# How a minibinder meets dual specificity protein phosphatase 15

The starting design is a helical minibinder of 79 residues that rests helices 1, 2 and 4 against its target, dual specificity protein phosphatase 15. All structures and effects on binding described here are computed, not measured.

Target sequence: MGLGMCKILPGLYVGSYRDVHDNNQLKKNGITHILAVHDNSRPLHDHMVYKCIECMDTPQQDISQHFRECINFIHRSRINDGSVLVHCLAGVSRSVTIVLAYLITVTDMKWEDALKAVRASRTQANPNLGFRRQLQIYTETMLAETKKELRESYPDYEPTNDSKELDILLEKGKNMKQYMDDDDRVFTFPIDAYKND

Starting binder: NAAERLQNLLQTAVGGGGEVERIFIEEPDGAEKAKALARERVEKVIREKKFSPEQTRLARRYLRLVARILDDLAEDDDQ

Computed backbone of the complex, before any changes:
Amino acid sequence: MGLGMCKILPGLYVGSYRDVHDNNQLKKNGITHILAVHDNSRPLHDHMVYKCIECMDTPQQDISQHFRECINFIHRSRINDGSVLVHCLAGVSRSVTIVLAYLITVTDMKWEDALKAVRASRTQANPNLGFRRQLQIYTETMLAETKKELRESYPDYEPTNDSKELDILLEKGKNMKQYMDDDDRVFTFPIDAYKND
Amino acid sequence: NAAERLQNLLQTAVGGGGEVERIFIEEPDGAEKAKALARERVEKVIREKKFSPEQTRLARRYLRLVARILDDLAEDDDQ
Repeated sequence: MGLGMCKILPGLYVGSYRDVHDNNQLKKNGITHILAVHDNSRPLHDHMVYKCIECMDTPQQDISQHFRECINFIHRSRINDGSVLVHCLAGVSRSVTIVLAYLITVTDMKWEDALKAVRASRTQANPNLGFRRQLQIYTETMLAETKKELRESYPDYEPTNDSKELDILLEKGKNMKQYMDDDDRVFTFPIDAYKND
Repeated sequence: NAAERLQNLLQTAVGGGGEVERIFIEEPDGAEKAKALARERVEKVIREKKFSPEQTRLARRYLRLVARILDDLAEDDDQ
């Protein structure tokens, strides 16, 4: 599972259930806030600010109902000089989806490019098919309103530096295609596998 | 399409109800029990949906990925 939790932006990390138990990494990365996105989640650290979201990793799970509260939790932490770890079990689908919803809300990047950027830091990032559909529906139906609400709630936030950091990560991700190995860490179904079906 | 239907079936089989994850987190020997349940569910879908040999190969490849993820999460360098 890589080398631990992965930095996406200053004060924003994504990781696994193993990472949330790694006190050395939590201290090293200055984590102050934890957003746990999995079933039966509960606070594990008395000195952390916690938000726990009940969520299965299945295409049928409505994760988008949680986007606004999670986006506000992340944003409030970051602009108050905190650092947020967003995690699920494997740090592949649920936590990544929440981070993508946040990134497209605070910047102008489309969710597909944001996923490429996240993968530059965390190669196994792979939201399930239902979550990808929900990111697109969020983009089409709620994103503009949510951006407006966030700007009104946090008028001193300036997105320029985050947009620059994310663009750098996106360019790194595009160049990493030549370094991607053939292992099974990122599983996708080949489209041609079903042509004779 | 057919690729999406296969992917949906497998993601639903492993993730449905949250039991694989709950067992991994809460049970003694949770990693081995979670892998066993994931295998049982994927093999059930293969059998009940009468997967072709190619679908079966892809499903078992997905199961190997799930098992590797669970093993990696259970790894403890200090224990």

Helix 1 runs from the target's Tyr194 and Phe189 past Leu129 to Pro59 and Gln60. Helix 2 covers target Tyr17 and Leu89, and its Glu21 forms a salt bridge with target Arg94. Helix 4 stretches from the target's Phe187 and Phe189 toward Ala90 and Arg18.

Each mutant is made from, and compared with, the parent sequence, meaning the best design so far.

## Helices 1 and 4 along the target surface

Binder Leu6 lies against target Phe189 and Tyr194, and binder Gln55 also meets Tyr194. What do L6V and Q55R do together?

Prediction: The mutant scores far below the parent sequence and has no reliable placement on the target. Valine may be too short to cover the aromatic rings, but the new charge could also be responsible.

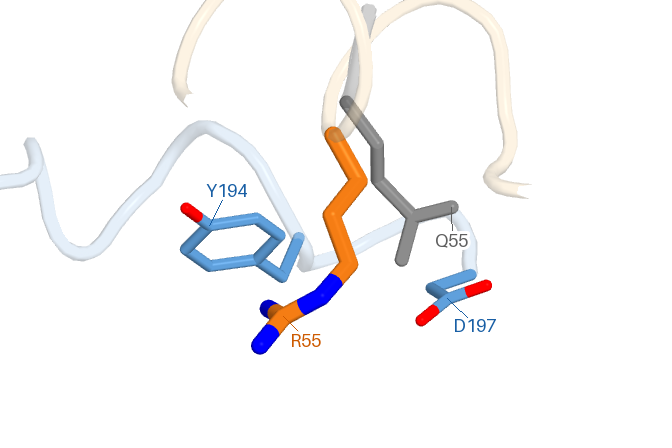
Q55R overlaid on the parent pose near target Tyr194 and Asp197, with the old side chain gray, the new one orange and target residues blue. Only one of the repeated predictions is pictured each time, with dashes for its possible hydrogen bonds; the discussion ignores those that don't recur across predictions.

Binder Leu70 only grazes target Leu89. Does L70V matter?

Prediction: The modelled interaction gets weaker. Val70 has no consistent partner, and contacts with target Tyr194 and Phe187 are lost elsewhere. A β-branched residue may alter how helix 4 sits.

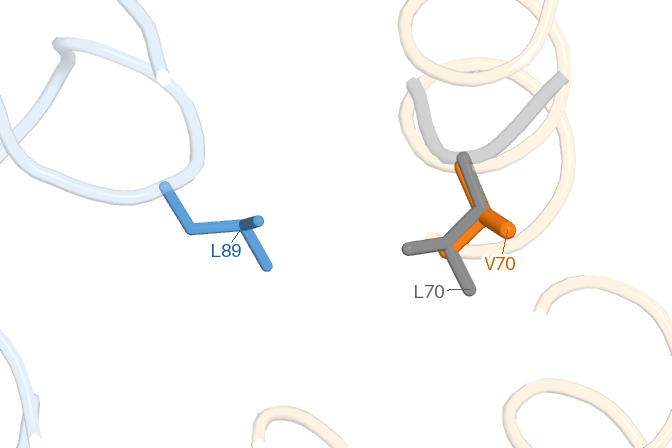
L70V beside target Leu89.

Binder Gly15 brushes target Met56, Asp57 and Thr58. How does G15D fare?

Prediction: The change is computed to be strongly unfavorable, leaving no dependable binding pose. Aspartate probably crowds this loop and brings negative charge too near target Asp57.

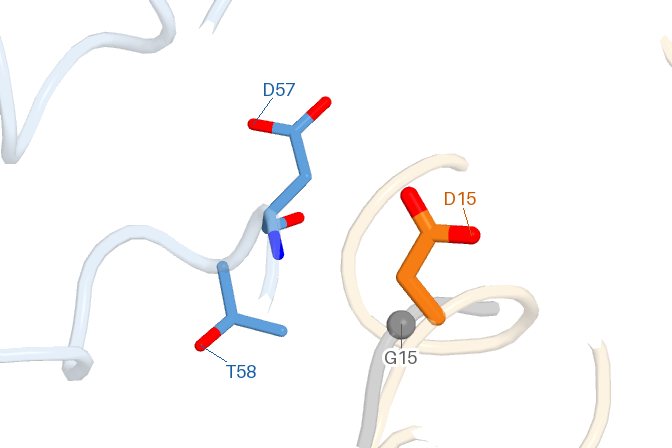
G15D with target Asp57 and Thr58.

Binder Gln11 rests on target Pro59 and Asn128, and binder Arg61 on target Phe187. What follows from Q11S with R61F?

Prediction: The pair is predicted to weaken binding. Ser11 keeps only Pro59, and Phe61 finds no lasting contact. Both replacements may lack the reach of the originals.

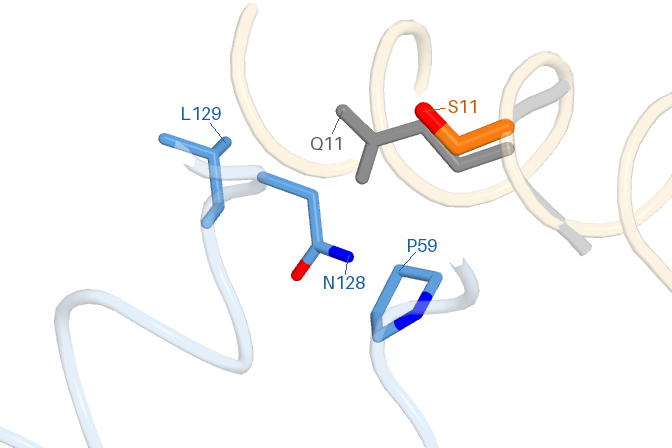
Q11S near target Pro59, Asn128 and Leu129.

Binder Ala2 touches target Tyr194, while binder Leu73 sits on target Leu89 and Ala90. What is the effect of A2V and L73H?

Prediction: This mutant is far inferior by the score, and its placement is uncertain. Polar histidine may suit the nonpolar patch poorly, though neither change is tested alone.

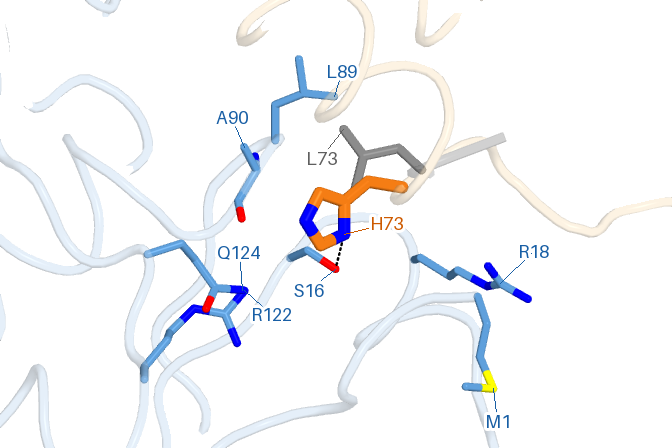
L73H among target residues including Arg18, Leu89 and Ala90.

Binder Ala3 meets target Tyr194, binder Gly17 skims target Met56, and binder Leu65 lies on target Asp184, Arg185 and Phe187. How do A3L, G17Y and L65P combine?

Prediction: The modelled interaction gets much weaker. Leu3 adds contact with target Phe189, but the new tyrosine and proline only brush the target. Proline, which lacks a backbone NH, probably disrupts helix 4.

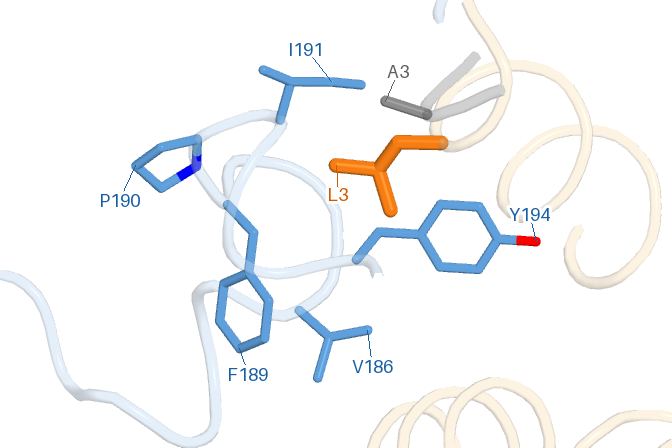
A3L near target Phe189, Ile191 and Tyr194.

## The Tyr17–Leu89 patch and the Phe187 region

Binder Ile25 nestles against target Tyr17 and Leu89. What happens with I25L?

Prediction: The mutant scores about level with the parent sequence and is not kept. Leu25 holds both partners, suggesting that either aliphatic shape fits. Elsewhere, a contact with target Arg18 appears while packing around target Phe187 thins.

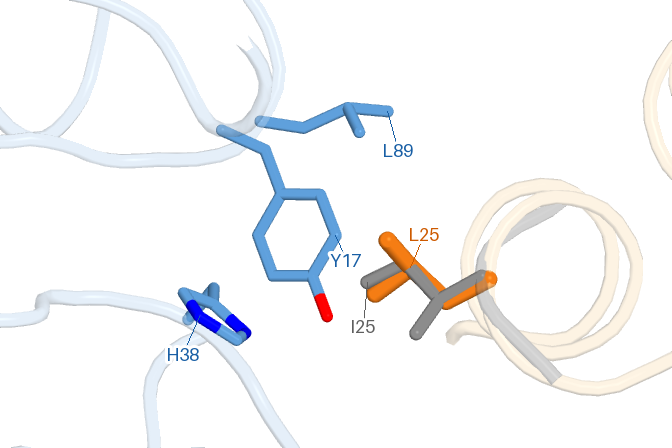
I25L with target Tyr17, His38 and Leu89.

Binder Gln7 contacts target Leu129 and Phe189, binder Leu65 covers target Asp184, Arg185 and Phe187, and binder Leu73 meets target Leu89 and Ala90. What do Q7R, L65V and L73A produce?

Prediction: The combination is predicted to strengthen binding and becomes the parent sequence. In a shifted pose, Arg7 hydrogen-bonds to target Asn126 and retains Phe189, despite the nearby positive charge of target Arg132. Val65 keeps Phe187, Ala73 meets target Tyr17, and binder Glu21 bonds to the backbone of target Asp39. Arginine's reach and the smaller helix 4 side chains may jointly let the binder resettle.

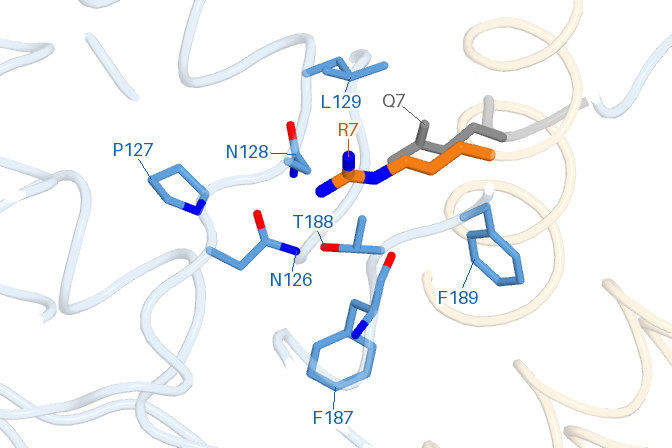
Q7R among target residues including Asn126, Leu129 and Phe189.

Binder Phe24 now covers target Tyr17 and Leu89, whereas binder Glu54 has no regular partner. How do F24R and E54D fare?

Prediction: They are computed to be highly unfavorable, and no trustworthy pose emerges. Exchanging an aromatic ring for a charge on a hydrophobic patch is the likelier cause.

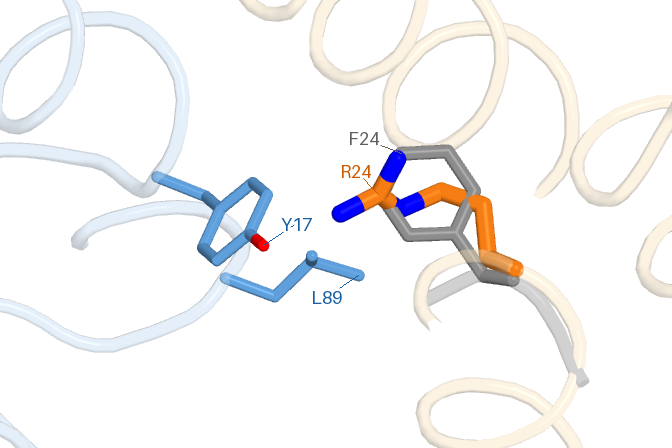
F24R overlaid on the parent pose beside target Tyr17 and Leu89.

Binder Asn1 makes no stable contact, binder Ala3 touches target Ile191, and binder Phe24 lies on target Tyr17 and Leu89. What comes of N1M, A3I and F24Y?

Prediction: The result scores far below the parent sequence. The binder moves, none of the new residues holds the target, and binder Glu21 loses target Asp39. Tyrosine's hydroxyl may be hard to bury, but the other changes could contribute.

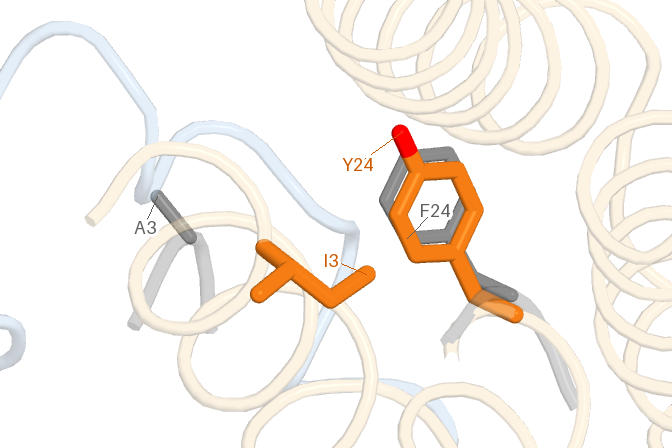
A3I and F24Y, with the old binder overlaid on the new pose and no target residue near enough to draw.

Binder Val65 leans on target Phe187. What does V65Q do?

Prediction: This single change is predicted to weaken binding greatly. Gln65 hardly reaches the ring, suggesting that a compact nonpolar group fits here better than a flexible amide.

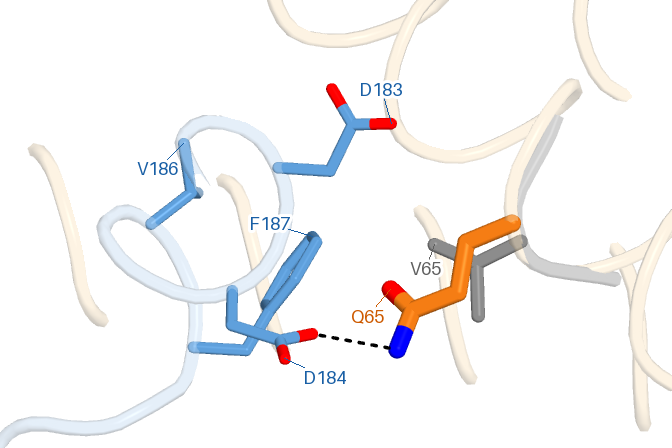
V65Q near target Asp184, Val186 and Phe187.

## Around Pro59, Ala90 and Phe189

Binder Gln11 now only skirts target Asp57, Thr58, Pro59 and Asn128, while binder Ile69 presses on target Leu89 and Ala90. What is the result of Q11D with I69Q?

Prediction: The modelled interaction gets stronger, and both changes enter the parent sequence. The pose adjusts, with Asp11 on Pro59 and Gln69 on Ala90. Binder Arg7 gains hydrogen bonds to the backbones of target Asn126 and Val186, and binder Glu21 leaves the like-charged target Asp39. The benefit may come from this wider rearrangement.

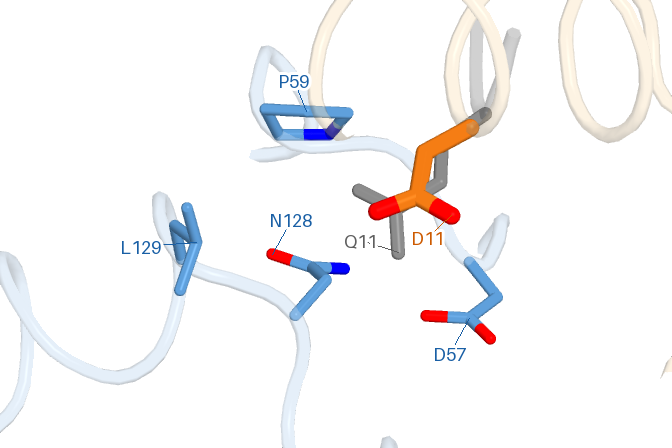
Q11D with target Asp57, Pro59, Asn128 and Leu129.

Binder Val65 now contacts target Phe189, and binder Gln69 target Ala90. What if V65L and Q69I restore the starting residues?

Prediction: The mutant is markedly inferior by the score. Both positions keep their partners, so local contacts do not explain the drop. Binder Ala73 loses its backbone hydrogen bond with target Arg18, perhaps because helix 4 sits differently.

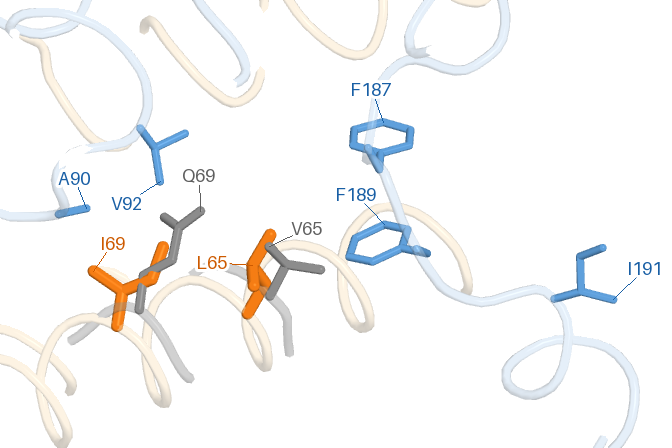
V65L and Q69I near target Ala90, Val92, Phe187 and Phe189.

Binder Asp11 sits against target Pro59. How does D11L compare?

Prediction: It scores far below the parent sequence, with no convincing pose. Although proline offers a nonpolar surface, this site seems to prefer a polar side chain to a bulky hydrophobic one.

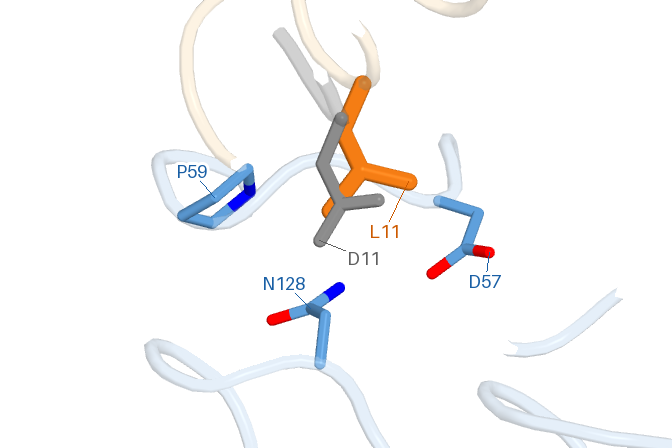
D11L beside target Asp57, Pro59 and Asn128.

Binder Gly17 and Glu26 lightly touch target Met56 and Asn40, respectively, and binder Val65 rests on target Phe189. What do G17N, E26W and V65A bring?

Prediction: The set is computed to be very unfavorable, and the binder cannot be placed reliably. Alanine may provide too little packing, but the effects cannot be separated.

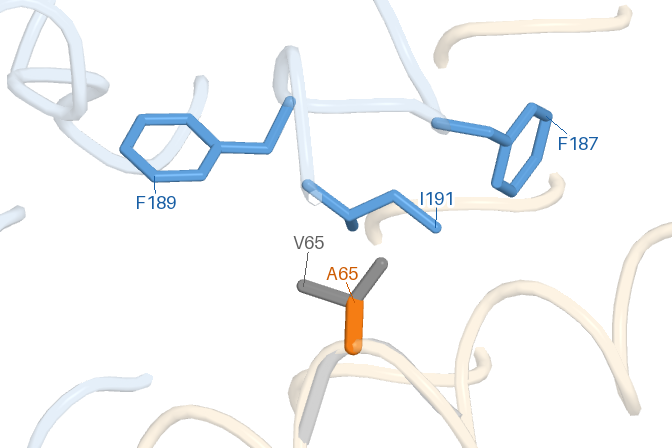
V65A overlaid on the parent pose near target Phe187, Phe189 and Ile191.

## The edges of the interface

Binder Glu75, in the loop after helix 4, hydrogen-bonds through its backbone to target Arg18. What does E75P do?

Prediction: The mutant is superior by the score and becomes the parent sequence. Pro75 lies against target Tyr17 and His21, and binder Ile25 regains target Leu89. Proline's ring probably suits these aromatic side chains and may also stiffen the loop.

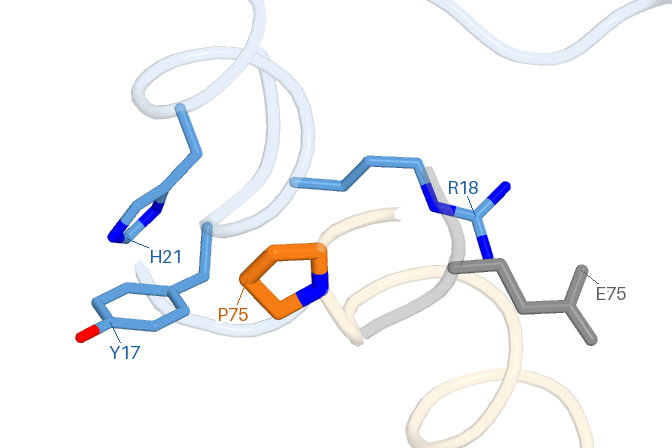
E75P near target Tyr17, Arg18 and His21, with the old binder overlaid on the new pose.

Binder Leu58 has no persistent target contact in this pose. What is the effect of L58A?

Prediction: The modelled interaction is essentially unchanged, and the parent sequence stays. Ala58 just grazes target Phe189, consistent with a position that now contributes little.

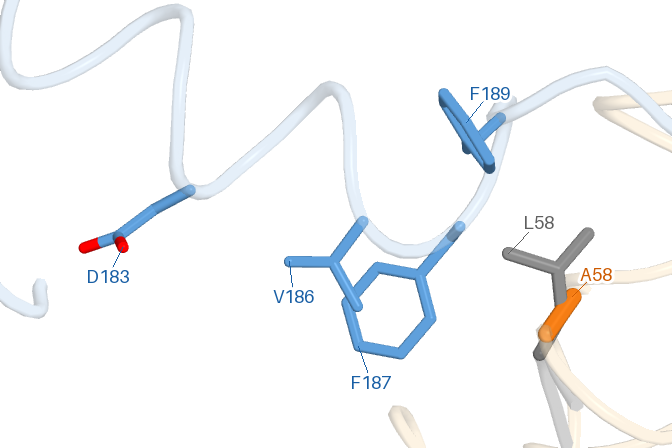
L58A near target Val186, Phe187 and Phe189.

Binder Gly15 skims target Met56, Asp57 and Thr58, and binder Ile25 covers target Tyr17 and Leu89. How do G15T and I25N fare?

Prediction: They are predicted to weaken binding sharply. Thr15 gains a hydrogen bond to the backbone of Asp57, but Asn25 makes only glancing contacts. Lost hydrophobic packing may outweigh that bond, and added bulk at binder position 15 could also be costly.

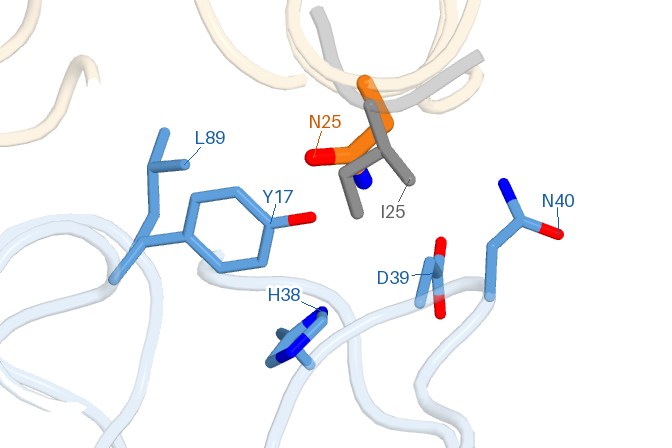
I25N among target residues including Tyr17, Asn40 and Leu89.

## The whole interface

The best design carries Q7R, Q11D, L65V, I69Q, L73A and E75P. It scores far above the starting design, and its interface is modelled with confidence.

Final binder: NAAERLRNLLDTAVGGGGEVERIFIEEPDGAEKAKALARERVEKVIREKKFSPEQTRLARRYLRVVARQLDDAAPDDDQ

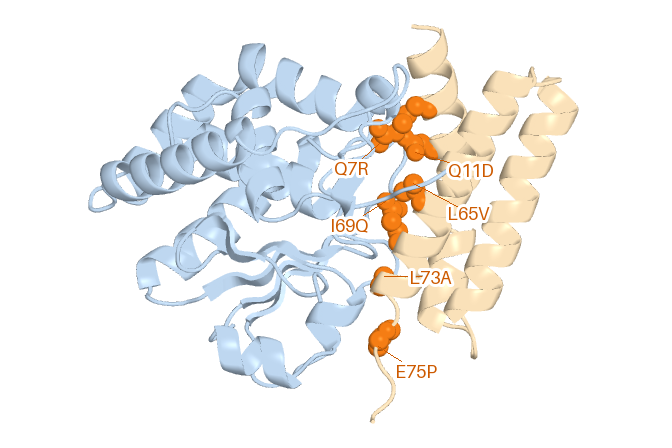
The final complex, with the target pale blue, the binder pale orange and side chains that differ from the start as orange spheres.

On binder helix 1, the predictions favor a long hydrogen-bond donor, Arg7, reaching target Asn126 and the backbone of Pro127, and a short polar Asp11 beside target Pro59. Both arrive with other changes, so their individual credit is uncertain. On helix 2, they favor hydrophobic residues at 24 and 25 over target Tyr17 and Leu89, alongside the unvaried salt bridge from binder Glu21 to target Arg94.

On helix 4, the preferred combination is compact Val65, polar Gln69 near target Ala90 and Val92, and small Ala73, while binder Tyr62 covers target Phe187 and Phe189. In the following loop, Pro75 suits target Tyr17 and His21, and its neighbors hold target Arg18 through backbone hydrogen bonds and a salt bridge.

Single changes to the binder argue against aspartate at 15, leucine at 11, glutamine at 65 and valine at 70. With less certainty, the predictions for combined changes also disfavor proline within helix 4 and polar or charged groups at binder positions 24 and 25.